# Tuning a nanobody against a Leptospiraceae nucleotidyl transferase domain protein

Target sequence: MIPPFNTHPLVRQYNDIKKYFRKYETDLSRERIHEFREYARLIDLANMHVAFDITGSLNFGMTVDQSDVDVVLYVHCDDHGLTECTRDNCGKFRDIETQILQTLIRAYAARRHDLQIIDCVNLTLLGHELDRGNAEADIVLRFAFYRSICRSINAALLRPYHLKLQNNSQLVEDLKPHLFAVFDGLCNSSQHRLSMRKYQERLRAMDVAIPDSILTQIRNHLDDFADYDRNEEVLGRLHE

Starting nanobody: EVQLVESGGGLVQAGGSLRLSCVASGITLKGKSLAWYRQPPGNERDWVATIIRDVTAEADSVKGRFTVSRDNAKNTLYLQMNSLEPEDTATYYCWDKSDDIWGQGTLVTVSS

Folding the sequences together gives this model.
């Protein structure tokens, strides 16, 4: 499945840089992906189906012992109507999160990193909002964002929803301004800049000499937002 | 100054109970991954229990006897220890896993 927004420069830059880092994927990253794949399989045997989108260092294949593990959970839920799954209103989310954390806490007991489910996407609500073509629904925007840049575990569960998005050209066009604003915010964040630096350091620790072309791509990716902010500030000073 | 300070240890007879407290200062425990470890005399530190948000897990050797909990308003992590056995004798440490900060430890001695 090709993400519908991959022609956008920021999305393409993000994914090209990620592809380079993933050529040197760490053994720990592979193990973490395997663990989530096995967990999804075990839940499937219990006739409950989940998928994960992988974020952060794991998404880049650059996980080390100190790296946090941040994931997006996908689950079908209609226990509280067609509403977002939150820890406050959704027993299914809490029960799945508890099972994941209890299963993985023992594996991680001596390690510093944290495991966090940073978002729960209710596939039942998502399907409804995609069928309505609702570009104003936050869940649709979040799904489009994750589909643009995340690695997925049990992606087969997500395929029908990806197709609903991909095949709705008007929805894709309506989402572009919102998605670009989210990417602008991401690329301007200090956390994203720090992550790019950490991943470069990890490659260097593996004796990988990073080509100047890749360093330039990273710089341009980060500088597009810095240049915009710098230009806006200069223009403001000129009008004083 | 950031620190974790354990208290509540002491001498207790087998079958007894103790509640350990870990009070944080200079940091907020809300939202953190927190754990209890113990170090028996002459041995390495062993994992006892972990709390992440509202989710807890305990080592098999203490499951059903020990309960970890958190009071965010008091910025305190607790370990309730019931049905204590001589094998539970150890120095107990709290750990803010998120920030990699350890307390100084509190000694628990369980007599037969």
């Amino acid at each position: 499945m090709i993400p519908p927004f991959n022609t956008h420069p920021l999305v393409r830059q993000y994914n090209d840089i990620k592809k380079y880092f993933r050529k040197y994927e760490t053994d720990l990253s592979r193990e973490r992906i395997h663990e989530f794949r096995e967990y999804a399989r075990l839940i499937d045997l219990a006739n409950m189906h989940v998928a994960f989108d992988i974020t952060g260092s794991l998404n880049f294949g650059m996980t080390v012992d100190q790296s946090d593990v941040d994931v997006v959970l996908y689950v079908h839920c209609d226990d509280h109507g067609l509403t977002e799954c939150t820890r406050d209103n959704c027993g299914k989310f809490r029960d799945i999160e508890t099972q994941i954390l209890q299963t993985l806490i023992r594996a991680y007991a001596a390690r510093r990193h944290d495991l966090q489910i940073i978002d729960c996407v209710n596939l039942t609500l998502l399907g409804h909002e995609l069928d309505r073509g609702n570009a104003e629904a936050d869940i649709v925007l979040r799904f489009a964002f994750y589909r643009s840049i995340c690695r997925s575990i049990n992606a087969a569960l997500l395929r029908p929803y990806h197709l609903k998005l991909q095949n709705n050209s008007q929805l894709v066009e309506d989402l572009k301004p919102h998605l670009f604003a989210v990417f602008d915010g991401l690329c301007n964040s200090s956390q994203h800049r720090l992550s790019m630096r950490k991943y470069q350091e990890r490659l260097r620790a593996m004796d990988v000499a990073i080509p100047d072309s890749i360093l330039t791509q990273i710089r341009n990716h980060l500088d597009d937002f810095a240049d915009y902010d710098r230009n806006e500030e200069v223009l403001g000073r000129l009008h004083e | 100054e950031v620190q974790l300070v354990e208290s509540g240890g002491g001498l207790v007879q087998a079958g007894g109970s103790l509640r350990l407290s870990c009070v944080a200062s200079g940091i907020t425990l809300k939202g953190k991954s927190l754990a209890w470890y113990r170090q028996p005399p002459g041995n390495e530190r062993d994992w006892v229990a972990t709390i992440i948000r509202d989710v807890t897990a305990e080592a098999d050797s203490v499951k059903g006897r020990f309960t970890v909990s958190r009071d965010n308003a008091k910025n305190t992590l607790y370990l309730q220890m019931n049905s204590l056995e001589p094998e539970d004798t150890a120095t107990y440490y709290c750990w803010d896993k998120s920030d990699d900060i350890w307390g100084q430890g509190t000694l628990v001695t369980v007599s037969s």

The target is a polymerase nucleotidyl transferase domain-containing protein from a Leptospiraceae bacterium. Its site comprises a helix bearing T98, L101, Q102, I105 and R106, a loop from A109 to H113, and a strand beginning at D114. The nanobody's CDR2 lies along the helix, while CDR1 and CDR3 face the loop and strand.

Numbering is sequential along each chain and follows no antibody scheme; all mutations are in the binder. Every structure and binding effect here is computed, and none has been measured. The best design so far is called the baseline.

## The charged loop and strand

Trial 1 changes R to N at position 53 and K to E at position 97. R53 forms a salt bridge with target E97, while K97 hydrogen-bonds to the target's R111 backbone and rests against its R112. Computed binding goes down. The variant has no reliable placement, so lost polar contacts are only a plausible cause.

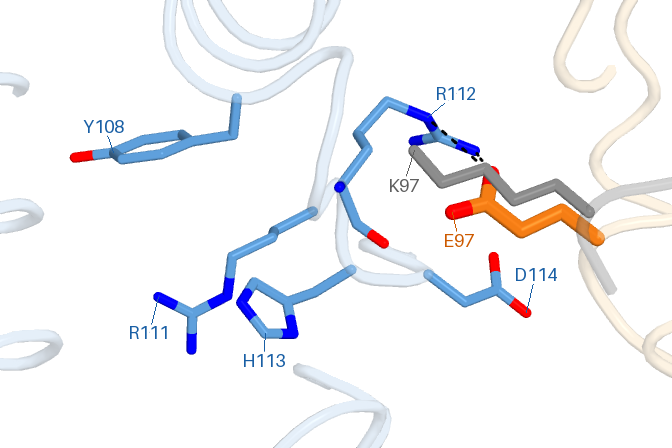
K to E at position 97 near target R111, R112 and D114, with the old side chain gray, the new one orange and target residues blue. Throughout, dashed lines are the polar contacts of just the one model drawn; the description keeps to bonds found in a majority of the models.

Trial 2, again from the starting design, changes S to G at position 33, S to P at position 98 and D to T at position 100. S33 hydrogen-bonds to target D114, which S98 grazes, and D100 pairs with target R112. These mutations are expected to reduce affinity. The binding geometry is uncertain, but glycine cannot keep a side-chain hydrogen bond, nor threonine a salt bridge.

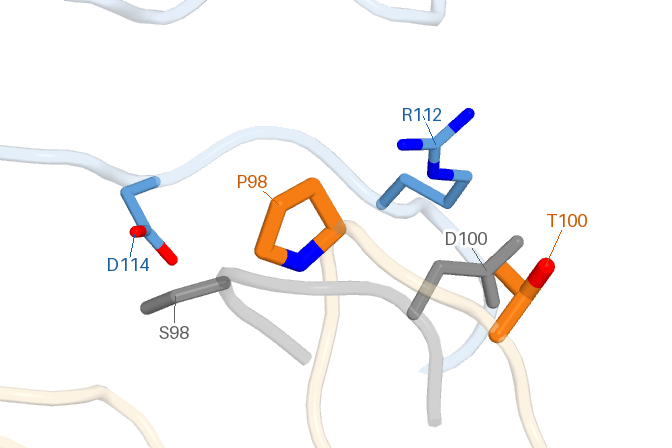
S to P at position 98 and D to T at position 100, overlaid on the earlier pose beside target R112 and D114.

Trial 3 changes S to E at position 33 and S to N at position 98, replacing both serines beside target D114. Computed binding goes up sharply, and this becomes the baseline. E33 forms a salt bridge with target R111, despite lying near the like-charged D114, which N98 only brushes. Binder W95 shifts from target R112 to A110, and binder Y37 loses a hydrogen bond. The new charge pair is the likeliest benefit, though neither mutation is tested alone.

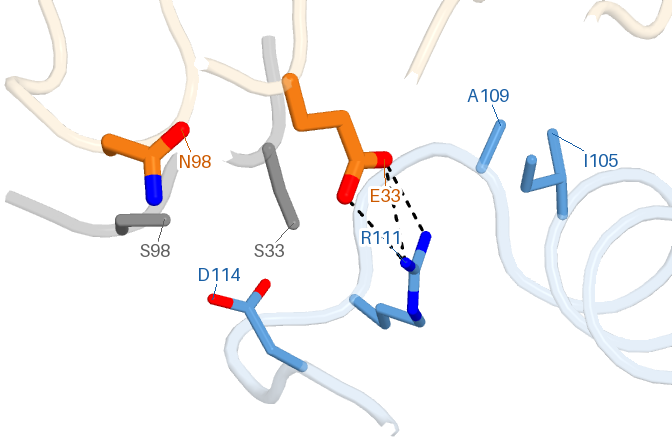
S to E at position 33 and S to N at position 98, with target R111 and D114.

Trial 4 changes K to R at position 97 and D to Q at position 100. K97 now lies against target R111 and R112 and pairs with D114; D100 has no lasting contact. The pair is expected to enhance affinity and is carried forward. R97 keeps the salt bridge and hydrogen-bonds to the target backbone at R111 and H113, while Q100 stays unengaged. Arginine's broad guanidinium group may help by serving several acceptors at once.

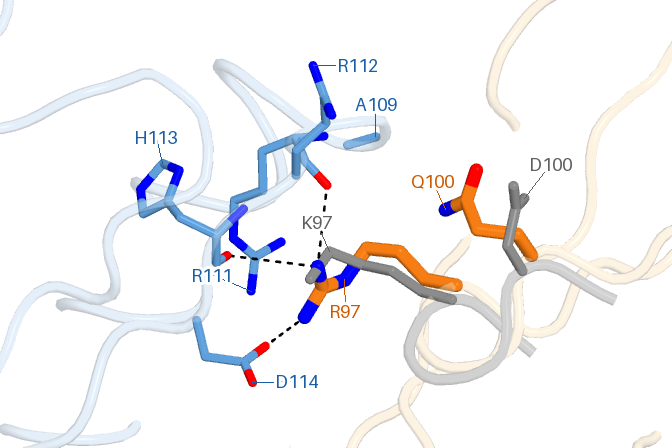
K to R at position 97 and D to Q at position 100, with target R111 through D114.

Trial 5 changes E to R at position 33 and W to R at position 95. E33 pairs with target R111, and W95 covers target A110. Computed binding goes down steeply, leaving no dependable model of the complex. Added positive charge probably suits this arginine-bearing loop poorly.

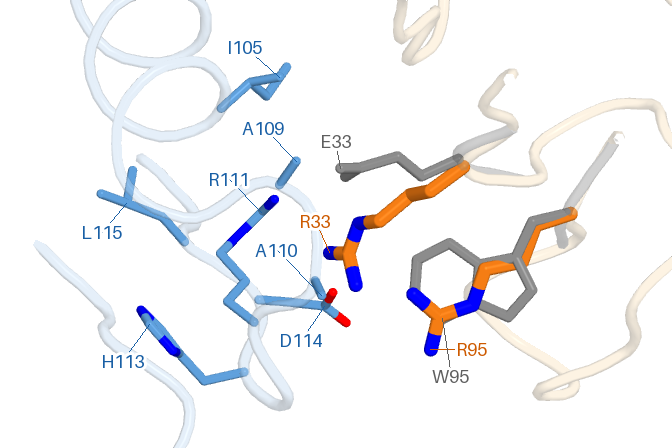
E to R at position 33 and W to R at position 95, overlaid on the earlier pose near target A110 and R111.

## Across the helix and loop

Trial 6 changes A to Q at position 57, A to W at position 59 and W to L at position 95. A57 sits against target Q102 and I105, A59 has no regular partner, and W95 meets target A110. A large reduction in affinity is expected. No clear arrangement emerges; glutamine may crowd the helix, and leucine may cover less of the loop.

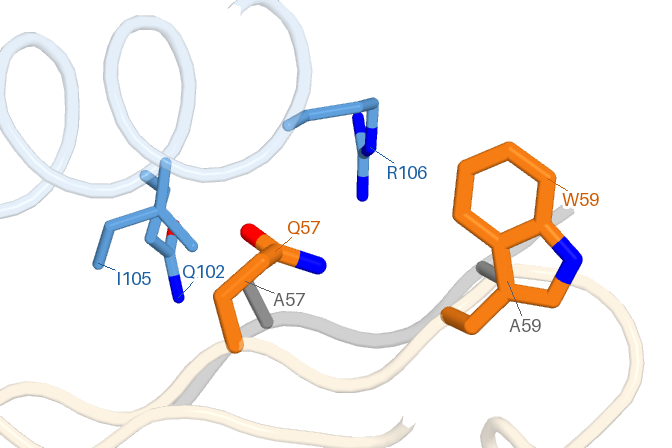
A to Q at position 57 and A to W at position 59, with target Q102, I105 and R106.

Trial 7 changes E to Y at position 33, V to I at position 55 and R to K at position 97. E33 and R97 bridge to target R111 and D114 respectively, and V55 touches target T98 and L101. Computed binding goes far down. The new contacts are unresolved, but neutral tyrosine cannot replace glutamate's charge, which may contribute.

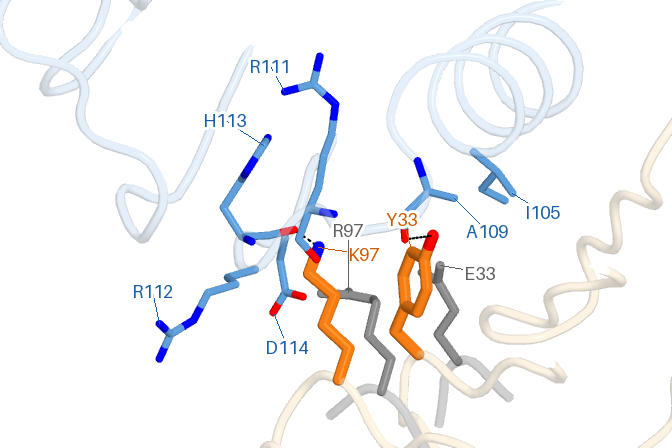
R to K at position 97 and E to Y at position 33, with target R111 through D114.

Trial 8 changes T to L at position 50, R to H at position 53 and R to M at position 97. T50 touches target I105, R53 pairs with target E97, and R97 holds the target's loop backbone and D114. This set is expected to reduce affinity greatly. The nanobody cannot be placed with confidence, perhaps because both arginines' salt bridges are forfeited.

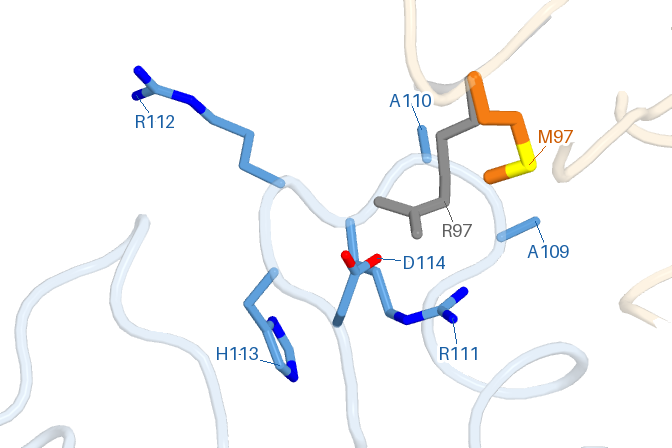
R to M at position 97, overlaid on the earlier pose beside target A109 through D114.

Trial 9 changes K to S at position 30, L to Q at position 34 and I to L at position 52. Only I52 reaches the target, skimming its L101 and I105. Computed binding goes up, and all three mutations join the baseline. L52 nestles against both hydrophobic residues, while S30 and Q34 make no steady contact. Binder R53 leaves target E97 for D114 and the L115 backbone, and binder Y37 regains its hydrogen bond to the target's A109 backbone. Leucine branches farther from the backbone than isoleucine and may fit better, although the other mutations could act indirectly.

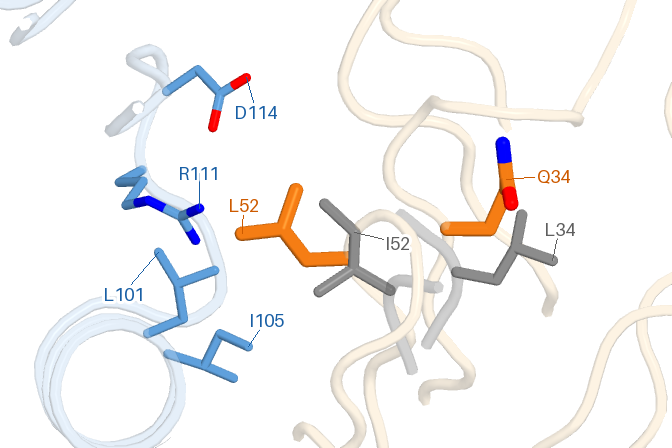
I to L at position 52 and L to Q at position 34, with target L101, I105, R111 and D114.

Trial 10 changes L to V at position 52, R to G at position 53 and A to G at position 57. On the target, L52 contacts L101 and I105, R53 holds D114 and L115, and A57 meets I105 and R106. Computed binding goes down markedly, with no trustworthy pose. Smaller side chains probably leave gaps, and the glycines may loosen CDR2.

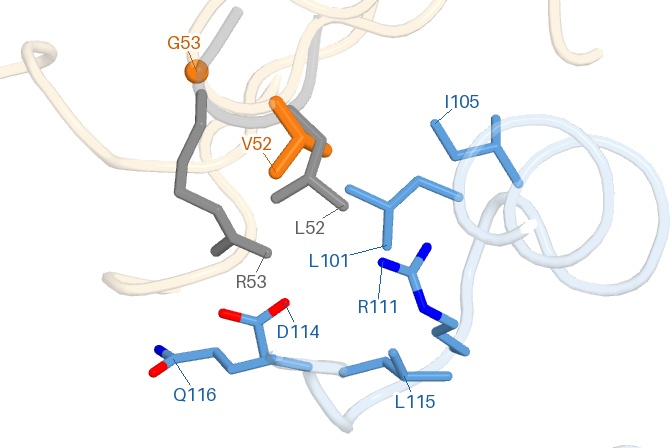
L to V at position 52 and R to G at position 53, overlaid on the earlier pose near target L101, I105 and D114.

## Around target R111 and D114

Trial 11 changes E to W at position 58 and R to D at position 97. E58 grazes target R106; R97 now lies against target R111 and D114 and hydrogen-bonds to the R112 backbone. The mutations are expected to reduce affinity substantially. Although the contacts are unknown, aspartate cannot donate that hydrogen bond and may repel target D114.

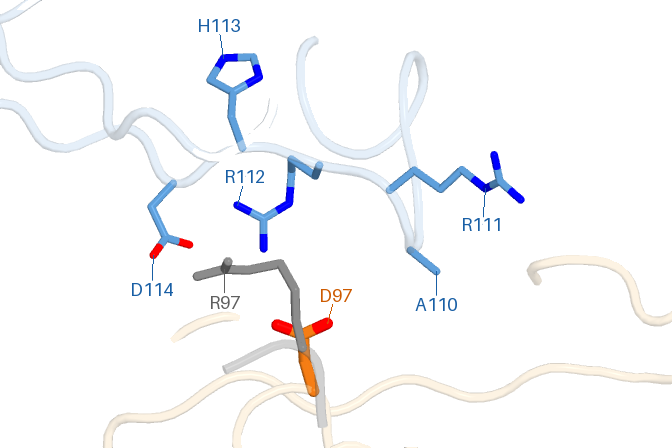
R to D at position 97, with target A110 through D114.

Trial 12 changes L to E at position 52 and R to H at position 97, altering partners of target L101 and I105 and of the target loop. Down goes computed binding, by a wide margin, and no convincing complex forms. Burying glutamate against hydrophobic residues is probably costly, and histidine lacks arginine's reach.

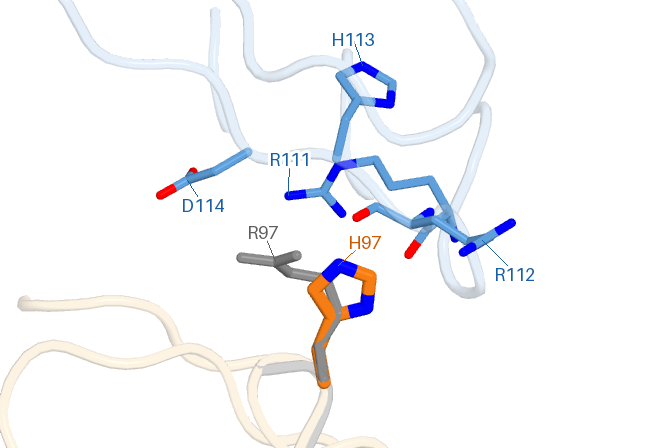
R to H at position 97, overlaid on the earlier pose beside target R111 through D114.

Trial 13 changes E to N at position 33 and R to K at position 97, both neighbours of target R111 and D114. The pair is expected to reduce affinity severely, and its placement is uncertain. Earlier baselines tolerate K97, so losing the E33 salt bridge, alone or together with arginine's contacts, is a reasonable suspect.

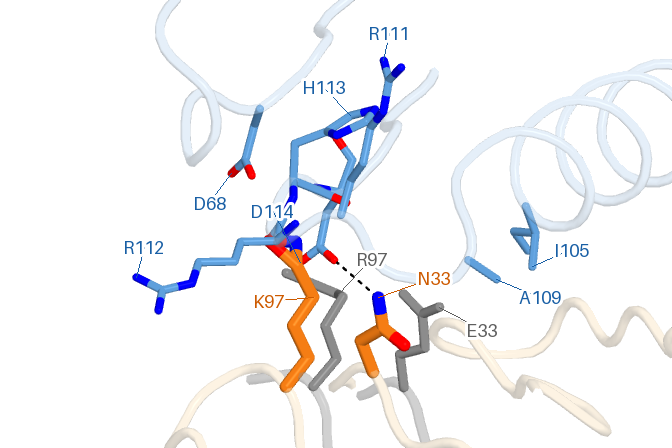
R to K at position 97 and E to N at position 33, with target R111 through D114.

Trial 14 changes E to N at position 33 and R to D at position 53, the salt-bridge partners of target R111 and D114 respectively. Computed binding goes down heavily. No pose is secure, but neither bridge could survive, and D53 may repel target D114.

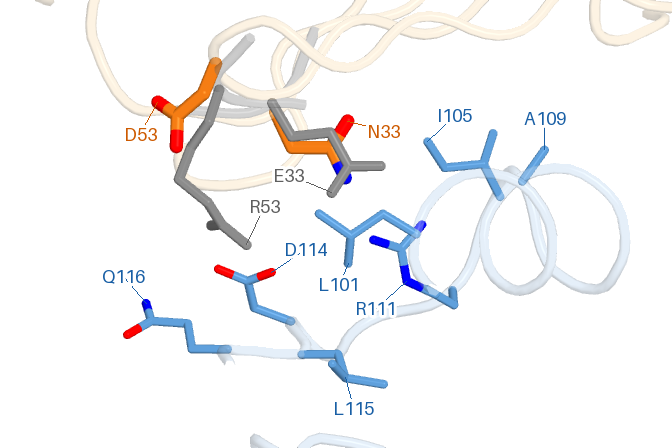
R to D at position 53 and E to N at position 33, overlaid on the earlier pose near target R111, D114 and L115.

## The helix face and its neighbours

Trial 15 changes T to D at position 50, V to I at position 55 and A to I at position 57. Along the target helix, T50 touches I105, V55 touches T98 and L101, and A57 touches I105 and R106. This combination is expected to reduce affinity strongly. D50 still meets target I105, but I55 shifts to target E97 and L101, and I57 to target L101 and Q102. Binder T56 loses its backbone hydrogen bond to target Q102. The added bulk seems to displace CDR2, while aspartate puts a charge against a hydrophobic surface.

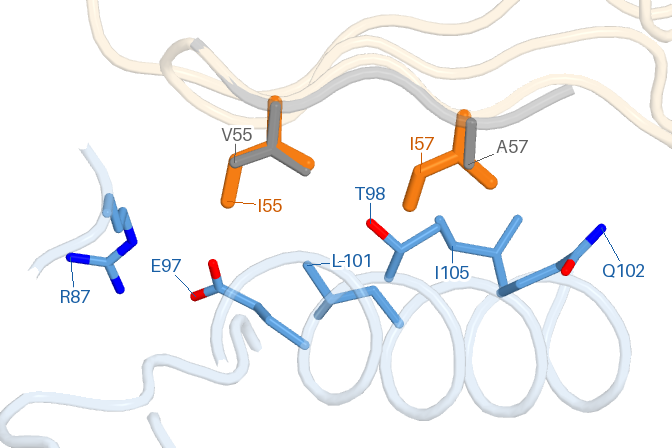
A to I at position 57 and V to I at position 55 near target E97, L101 and Q102, with the old binder overlaid on the new pose.

Trial 16 changes T to A at position 50, L to A at position 52 and R to K at position 53. T50 and L52 share target I105, and R53 grips the strand. Computed binding goes down a long way, without a settled geometry. The alanines probably sacrifice packing, and lysine may not reproduce arginine's hydrogen bonding.

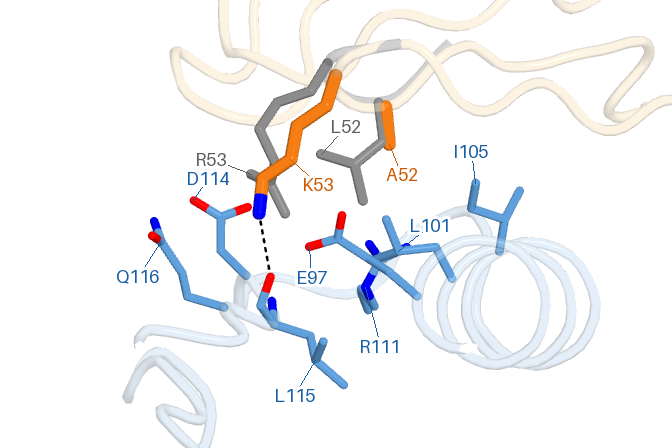
R to K at position 53 and L to A at position 52, with target L101, I105, D114 and L115.

Trial 17 changes V to A at position 55 and R to H at position 97. V55 rests on target T98 and L101, and R97 on the target loop and D114. The expected effect is a large reduction in affinity. The contacts cannot be assigned, but shorter side chains may weaken both ends of the interface.

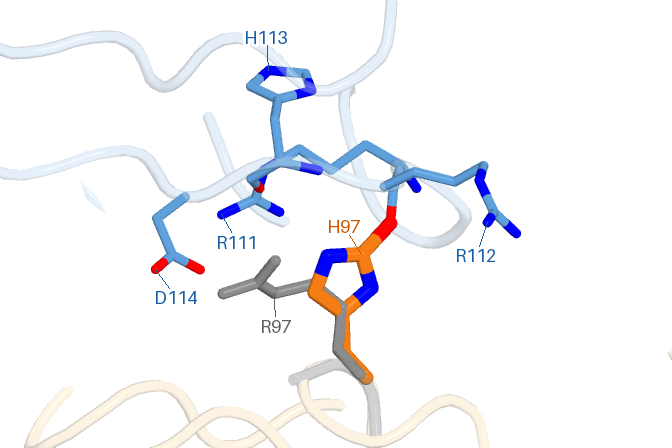
R to H at position 97, with target R111 through D114.

## The whole interface

The best design comes from trial 9, with computed binding far above the start and a confidently predicted interface. It carries S30, E33, Q34, L52, R97, N98 and Q100.

Final nanobody: EVQLVESGGGLVQAGGSLRLSCVASGITLSGKEQAWYRQPPGNERDWVATILRDVTAEADSVKGRFTVSRDNAKNTLYLQMNSLEPEDTATYYCWDRNDQIWGQGTLVTVSS

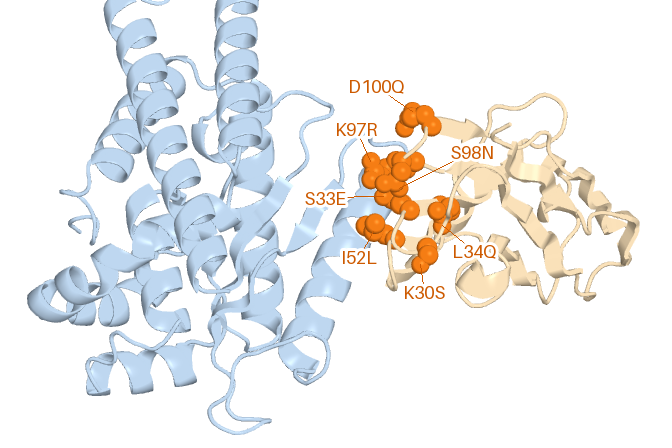
The final complex, with the target pale blue, the binder pale orange and side chains that differ from the start as orange spheres.

Against the target helix, the predictions favor close, uncharged packing: leucine at binder position 52, compact T50, V55 and A57, and framework W47. At the loop and strand, they favor glutamate at position 33 for target R111, arginine at 53 for target D114 and the L115 backbone, and arginine at 97 for the loop backbone. Binder Y37 and W95 supply aromatic side chains beside target A109 and A110.

The predictions disfavor acids facing the hydrophobic patch, shrinking or crowding the side chains around it, and removing or reversing the charges at positions 33, 53 and 97. Because every trial combines mutations, these preferences are better supported as a pattern than at any single position.